Changes to a helical minibinder against a cAMP receptor protein

The target is a cAMP receptor protein from Planctomycetota, possibly a single domain of it. The site is a largely hydrophobic helical surface bordered by charged residues, with strands and loops alongside.

Target sequence: MNLSSGPRRDEEVIESCALFRGLDADQRSVMTSMAVRQRFKQGAQIFMQEQPCPGIYIVDHGLVRVFRLAPNGQQHVLHLCGPNQTFAEVAAIGGFALPACAVTTQPTGCVMIPTDRLQQELAENHDLCRQLLTGMAFWVRHFVQLLEDIALRDAMGRVTRLLCDTPCNPSGLLRLPGAKKDLANHLNLTSETFSRVLRRLCEQGILEFNSNRSIRVIDAAGLERLARE

Starting binder, 83 residues in two helices: MTEEERLEQLIAEEESLLKEIRRAIYLLEKLEERARAGDDGGDKEEKIRMTRRLRREYRQFERFVERFLRESRRRLRAVRRRQ

Backbone model:
């Protein structure tokens, strides 16, 4: 049997990606019926930013660079898509213009689900919509976590600097120099953000809560690193 | 699991997803505000453009999920009326 050395069947490619992996047999049949196989030579432009989205792409083999083109011509690479990965799915499902360009970096084969056919099916097939939403929820939760980490970065620095400037005893025990509300206000943070930063530091193993106003510094070097960032 | 129970579970999942999308929109608004206030020089305009585009896309995604949630709720009410 030499099937592993050639292109996979469209159904196999569709099942290989996280977005479609959980589909049942009927749902897979629907997606396969819409599928279009496409081949690209190295360096081929699949689509350009701001154009209507052609569809959801699943990579069978090869590699695709997804990037945004800046006004000065510089490319800001967003993602490299290899086998079993998808691109353009949010624009296709959401029905909006492409936010990025896609170009192959080697000979590439894709299975594509055209936007027009997908949108028609989603309008009429609620169970398929539910499956796709479930598959996307995981990605959205990861994106929110990334945004929270970015948004907390400056707050993290402010809080860790305060803690580094607060004396602690030889055992690492540190008494907060005021109520959480007052400290948050001093640092130009909400009480919620201040509490989230402390909880995050505990999750990272840098701190441990001792009481309402005292904490133990577990990783002093880690605390100092975060204070300098 | 009954059809009613399946729809109730789906609605909870859709509500949770909508909450996450709205959180992403909120965080993107805050990142845009920080970019506007920052002393970044040349990168400032690109950061604002990127966060604004992502926020617009997530607003469209929000409306998409809201449509599905309304449909799921409609179906649940129909199932309950048949009982």
């Amino acid at each position: 049997m030499n099937l592993s050395s050639g292109p996979r069947r469209d159904e196999e490619v569709i099942e290989s990606c996280a977005l479609f992996r959980g589909l049942d047999a009927d749902q897979r049949s629907v997606m396969t019926s819409m599928a279009v196989r496409q081949r690209f030579k190295q360096g081929a432009q699949i689509f350009m930013q701001e154009q209507p989205c052609p569809g959801i792409y699943i990579v069978d083999h090869g590699l695709v660079r997804v990037f945004r083109l800046a006004p000065n011509g510089q490319q800001h690479v967003l993602h490299l898509c290899g086998p079993n990965q998808t691109f353009a799915e949010v624009a296709a499902i959401g029905g909006f213009a492409l936010p990025a360009c896609a170009v192959t970096t080697q000979p590439t084969g894709c299975v594509m689900i055209p936007t027009d056919r997908l949108q028609q099916e989603l309008a009429e097939n609620h169970d398929l919509c539910r499956q796709l939403l479930t598959g996307m929820a995981f990605w959205v939760r990861h994106f929110v976590q990334l945004l929270e980490d970015i948004a907390l970065r400056d707050a993290m620095g402010r809080v860790t600097r305060l803690l580094c400037d607060t004396p602690c005893n030889p055992s690492g025990l540190l008494r907060l120099p005021g109520a959480k509300k007052d400290l948050a206000n001093h640092l130009n943070l909400t009480s919620e953000t201040f509490s989230r930063v402390l909880r995050r530091l505990c999750e990272q193993g840098i701190l441990e809560f001792n009481s309402n106003r005292s904490i133990r510094v577990i990783d002093a070097a880690g605390l100092e690193r975060l204070a300098r960032e | 699991m009954t059809e009613e129970e399946r729809l109730e579970q789906l609605i909870a999942e859709e509500e949770s997803l909508l909450k996450e999308i709205r959180r992403a929109i909120y965080l993107l608004e805050k990142l845009e505000e920080r970019a506007r206030a920052g002393d970044d020089g040349g990168d400032k305009e690109e950061k604002i453009r990127m966060t604004r585009r992502l926020r617009r896309e997530y607003r469209q995604f929000e409306r998409f999920v809201e449509r599905f949630l309304r449909e799921s709720r409609r179906r649940l009410r129909a199932v309950r009326r048949r009982q």

All structures and binding outcomes here come from computation, not experiment. Each step alters the incumbent, the best design so far, and is compared with it.

E14F/R49W makes predicted binding stronger. Binder E14 only grazes target R130 and L133, whereas F14 rests against both. Binder R49 has no lasting partner, while W49 lies on target L69, A70 and P71. Either ring could help by burying nonpolar surface, and both are carried forward.

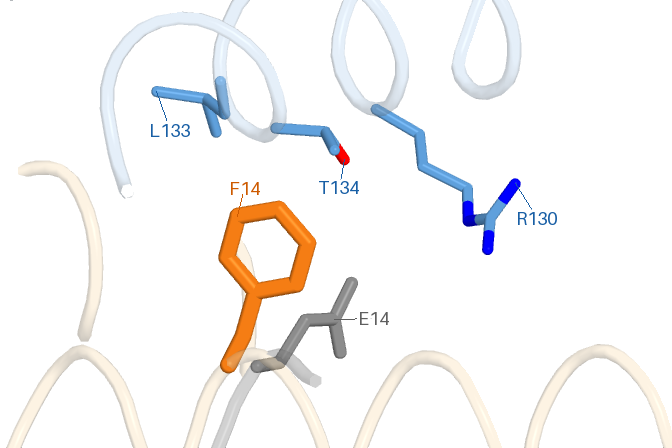
E14F near target R130, L133 and T134, with the old side chain gray, the new one orange and target residues blue. Only one of the repeated predictions is pictured each time, with dashes for its possible hydrogen bonds; the text counts only contacts that most of the models share.

Model output for E13L/E57L: impaired binding. Binder E13 has no regular contact, and E57 lies against target P99. The variant cannot be placed reliably on the target, so its contacts offer no explanation. The incumbent stays.

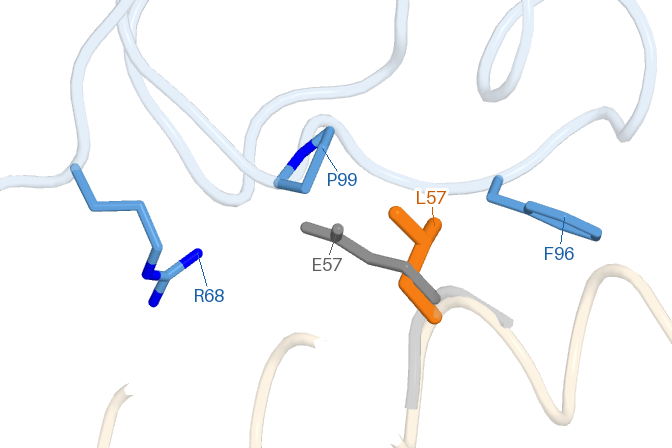
E57L with target R68, F96 and P99.

Were the binder to take on L17F/L28F/F61E, the expected result would be a large loss of binding. In the incumbent, L17 touches target A137 and V140, L28 touches target L147, and F61 covers target L133, M136 and V140. No dependable complex emerges. A carboxylate on this greasy patch is probably costly, though the bulkier rings could also crowd the interface. All are dropped.

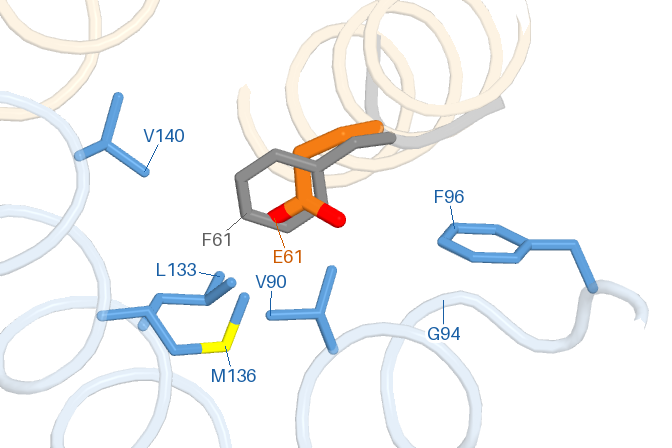
F61E among target V90, G94, F96, L133, M136 and V140.

Put simply, E57K/R67Y is predicted to make this binder stick much less tightly. Binder R67 has no stable contact, E57 meets target P99, and the variant's placement is uncertain. Both rejected replacements of E57 remove a negative charge near target R68. That may matter, but neither is tested alone.

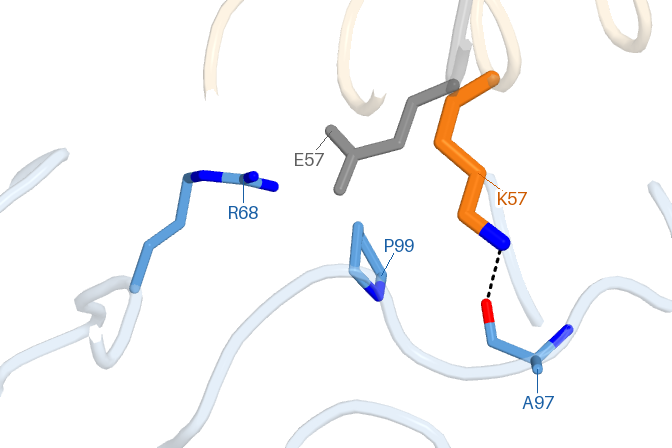
E57K with target R68, A97 and P99.

M50E/R75T is evaluated for its effect on binding, and the computed call is unfavorable. Binder M50 leans on target R68, and binder R75 on target H126. An acid near arginine looks attractive, but may be a poor substitute for methionine's nonpolar contact. With no trustworthy structure the cause stays open, and the incumbent is kept.

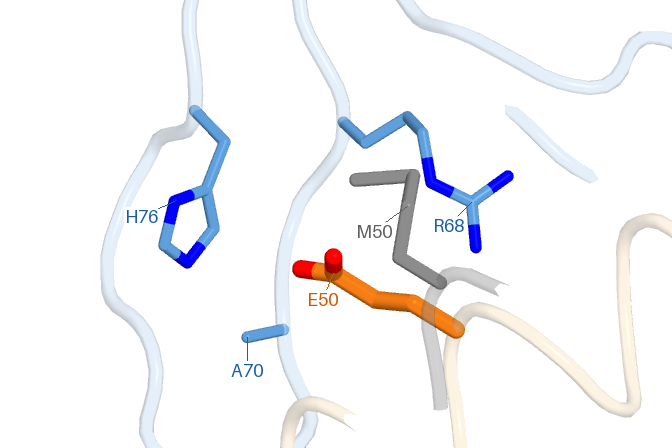
M50E with target R68, A70 and H76.

R23L/Q60E weakens modelled binding. Binder R23 touches target V144 and forms a salt bridge with target E148, despite lying near the like-charged target R196. Binder Q60 rests on target F96. The variant has no convincing pose, but leucine cannot keep the bridge, and glutamate brings charge toward an aromatic ring. Either could explain the loss, and neither is retained.

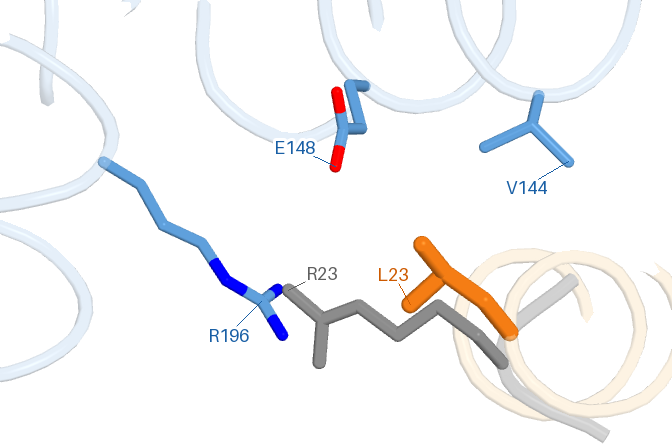
R23L with target V144, E148 and R196.

For E13L/E20D/E46D, the model returns improved binding. Binder position 13, previously unengaged, now reaches target L133 and T134. Binder D20 preserves the salt bridge to target R141, and binder S16 gains a hydrogen bond to that arginine. Binder D46 still touches target H76, but gives up the hydrogen bond to it and the contact with target A70. All three changes are kept. Since E13L appears in both a loss and a gain, E57L becomes the likelier cause of the earlier loss.

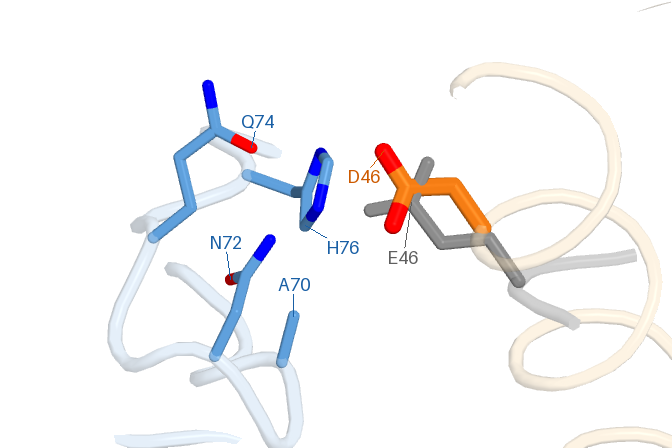
E46D with target A70, N72, Q74 and H76.

With D46R/F61Y, the binder would be expected to lose a great deal of binding. Binder R46 trades simple contact with target H76 for hydrogen bonds to it and to target Q74. Binder Y61 keeps target F96 but exchanges target M136 for V90. Burying the tyrosine hydroxyl may be costly, though the contacts do not clearly explain so large a drop. The incumbent stands.

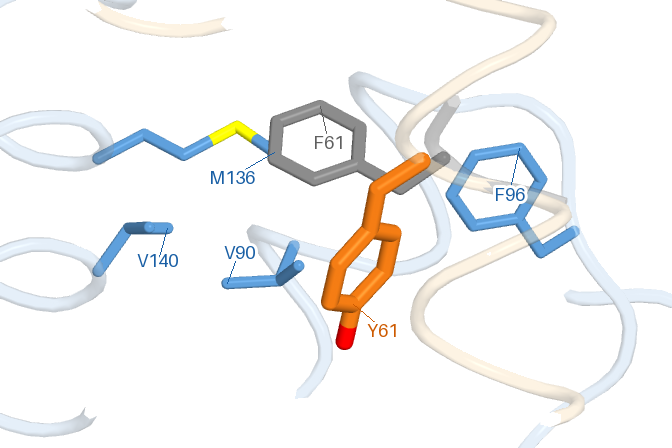
F61Y among target V90, F96, M136 and V140.

In short, L54D/Y58Q is predicted to tighten the binder's hold. Binder L54 merely lies against target R68, while D54 forms a salt bridge with it and also touches target F143. Binder Q58 keeps the tyrosine's contact with target F143 but leaves target W139. Pairing the arginine's charge plausibly outweighs the lost hydrophobic surface, although the changes are not separated. Both join the incumbent.

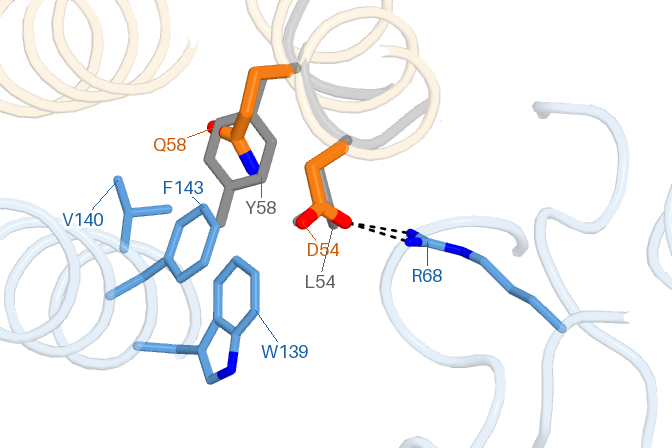
L54D and Y58Q with target R68, W139, V140 and F143.

On L27M/L28A/F61M, the computed call is strongly unfavorable. Binder L27 and L28 both cover target L147, with L27 also reaching target E148, and binder F61 sits on target M136 and V140. The variant finds no reliable pose. Alanine removes most of a leucine's reach and methionine is more flexible, so looser packing is a possible cause. The set is discarded.

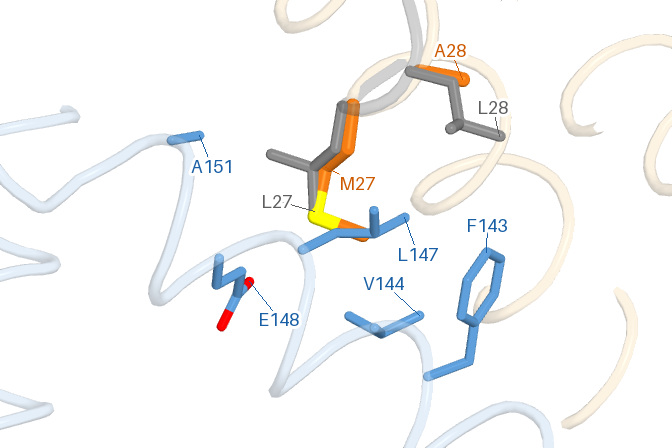
L27M and L28A with target F143, V144, L147, E148 and A151, the variant overlaid on the earlier design's pose.

R53M strengthens predicted binding. Binder R53 has a salt bridge to target E50, but also presses its positive charge close to target R68. Methionine stays against that arginine without repelling it, and binder E57 gains contact with target F96. The relief appears to be worth more than the lost bridge. This change, tested on its own, is carried forward.

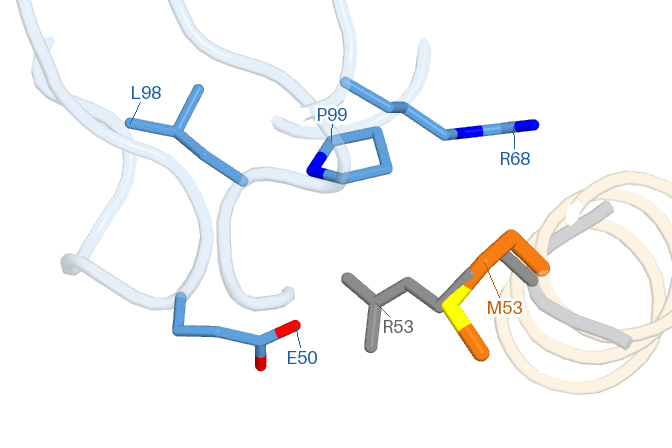
R53M with target E50, R68, L98 and P99.

The model's output for F14E/E71R is improved binding. Binder position 14 returns to glutamate and only brushes target L133, where the ring sat firmly. Binder position 71, without a steady partner as glutamate, reaches target A123 as arginine. Binder L7 and I21 also settle onto target H126 and V140, respectively. Both changes are kept. The ring at 14 is dispensable here, which hints that R49W mattered more in the first step.

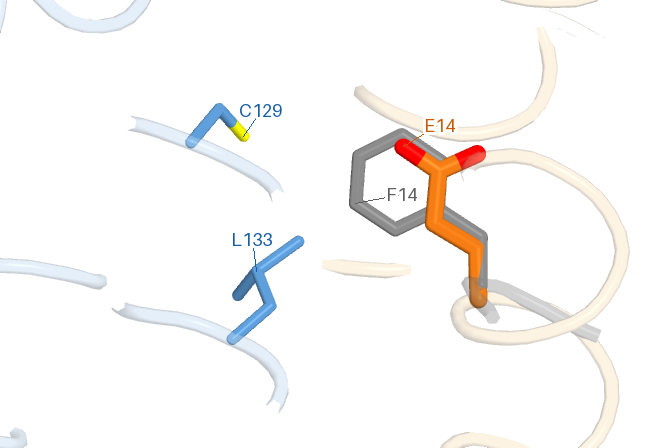
F14E with target C129 and L133.

Were the binder to adopt F61M alone, predicted binding would be about the same. Methionine retains target V90, F96 and M136, and swaps target V140 for W139. This patch seems to accept a sizeable nonpolar side chain whether or not it is aromatic, which points to L27M/L28A as the source of the earlier large loss. The incumbent keeps F61.

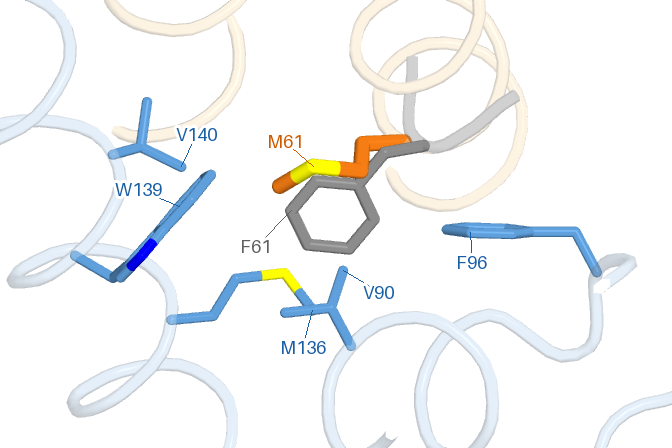
F61M among target V90, F96, M136, W139 and V140.

Simply put, L13V/W49F/F64A should make the binder stick more tightly, by the model's estimate. Binder V13 keeps target R130 and L133 but releases T134. Binder F49 covers the same ground as the tryptophan, target R68 through P71 plus H76. Binder A64 leaves target I93 and stays on G94. Smaller side chains may let the helices seat better, as binder R6 now meets target D127 and binder L10 meets target C129. All three are adopted, with no way to divide the credit.

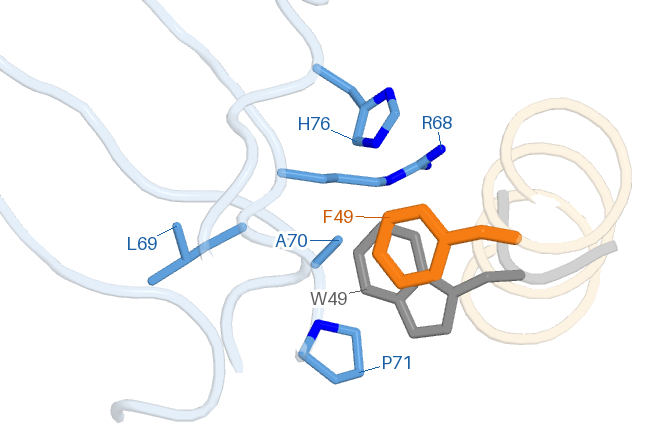
W49F with target R68, L69, A70, P71 and H76.

E3D/F68K is assessed, and the computed call is neutral. Binder position 3 loses a marginal contact with target H126. Binder F68 lies on target I93 and L133, while K68 instead hydrogen bonds to target Q119 and the backbone of I93. Binder R75 gains a salt bridge to target E124. Polar gains may offset the lost packing, and the incumbent is unchanged.

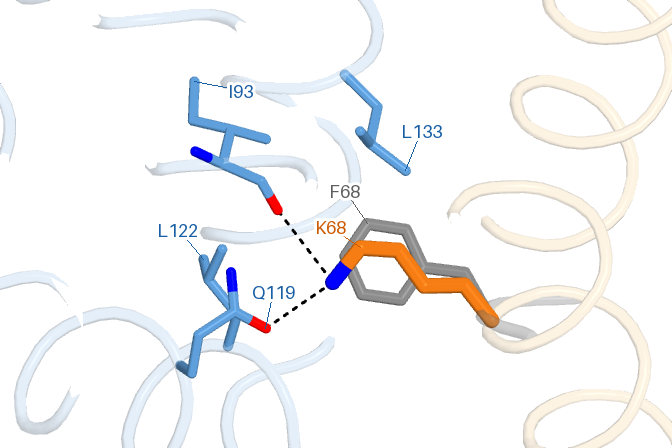
F68K with target I93, Q119, L122 and L133.

The best design overall carries E13V/E20D/E46D/R49F/R53M/L54D/Y58Q/F64A/E71R relative to the start. It has a confidently modelled interface and is predicted to bind far better.

Final binder: MTEEERLEQLIAVEESLLKDIRRAIYLLEKLEERARAGDDGGDKEDKIFMTRMDRREQRQFERAVERFLRRSRRRLRAVRRRQ

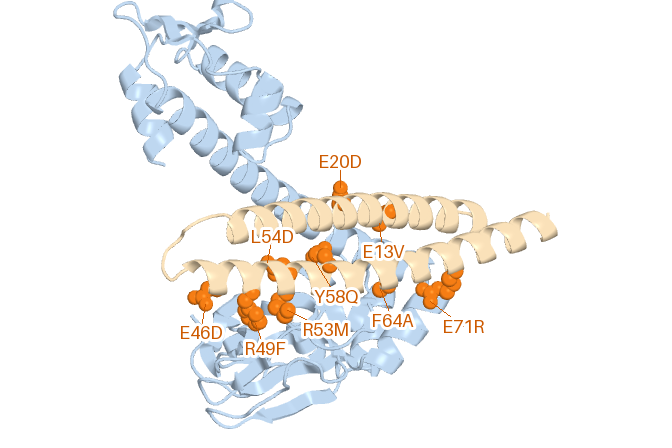
The whole final complex, with the target pale blue, the binder pale orange and side chains that differ from the start as orange spheres.

The predictions favor a hydrophobic stripe along the target's helical surface from L133 to A151, supplied by binder V13, L17, I21, L27, L28 and L31. Binder position 61 suits phenylalanine or methionine against target V90, F96 and M136. An aromatic ring at binder 49 covers the target's L69 to P71, while binder 64 can be small and binder 14 need not be hydrophobic.

Around target R68, the favored arrangement is acids at binder 54 and 57, both salt-bridged to it in the final model, with uncharged methionines at binder 50 and 53. Further bridges link binder R6, D20, R23 and R34 to target D127, R141, E148 and D154, respectively.

The clearest thing to avoid is positive charge beside target R68. More tentatively, since these changes are tested only in groups, the predictions disfavor a charged or hydroxyl-bearing side chain at binder 61, replacing binder L27 and L28, and giving up binder R23, M50 or E57.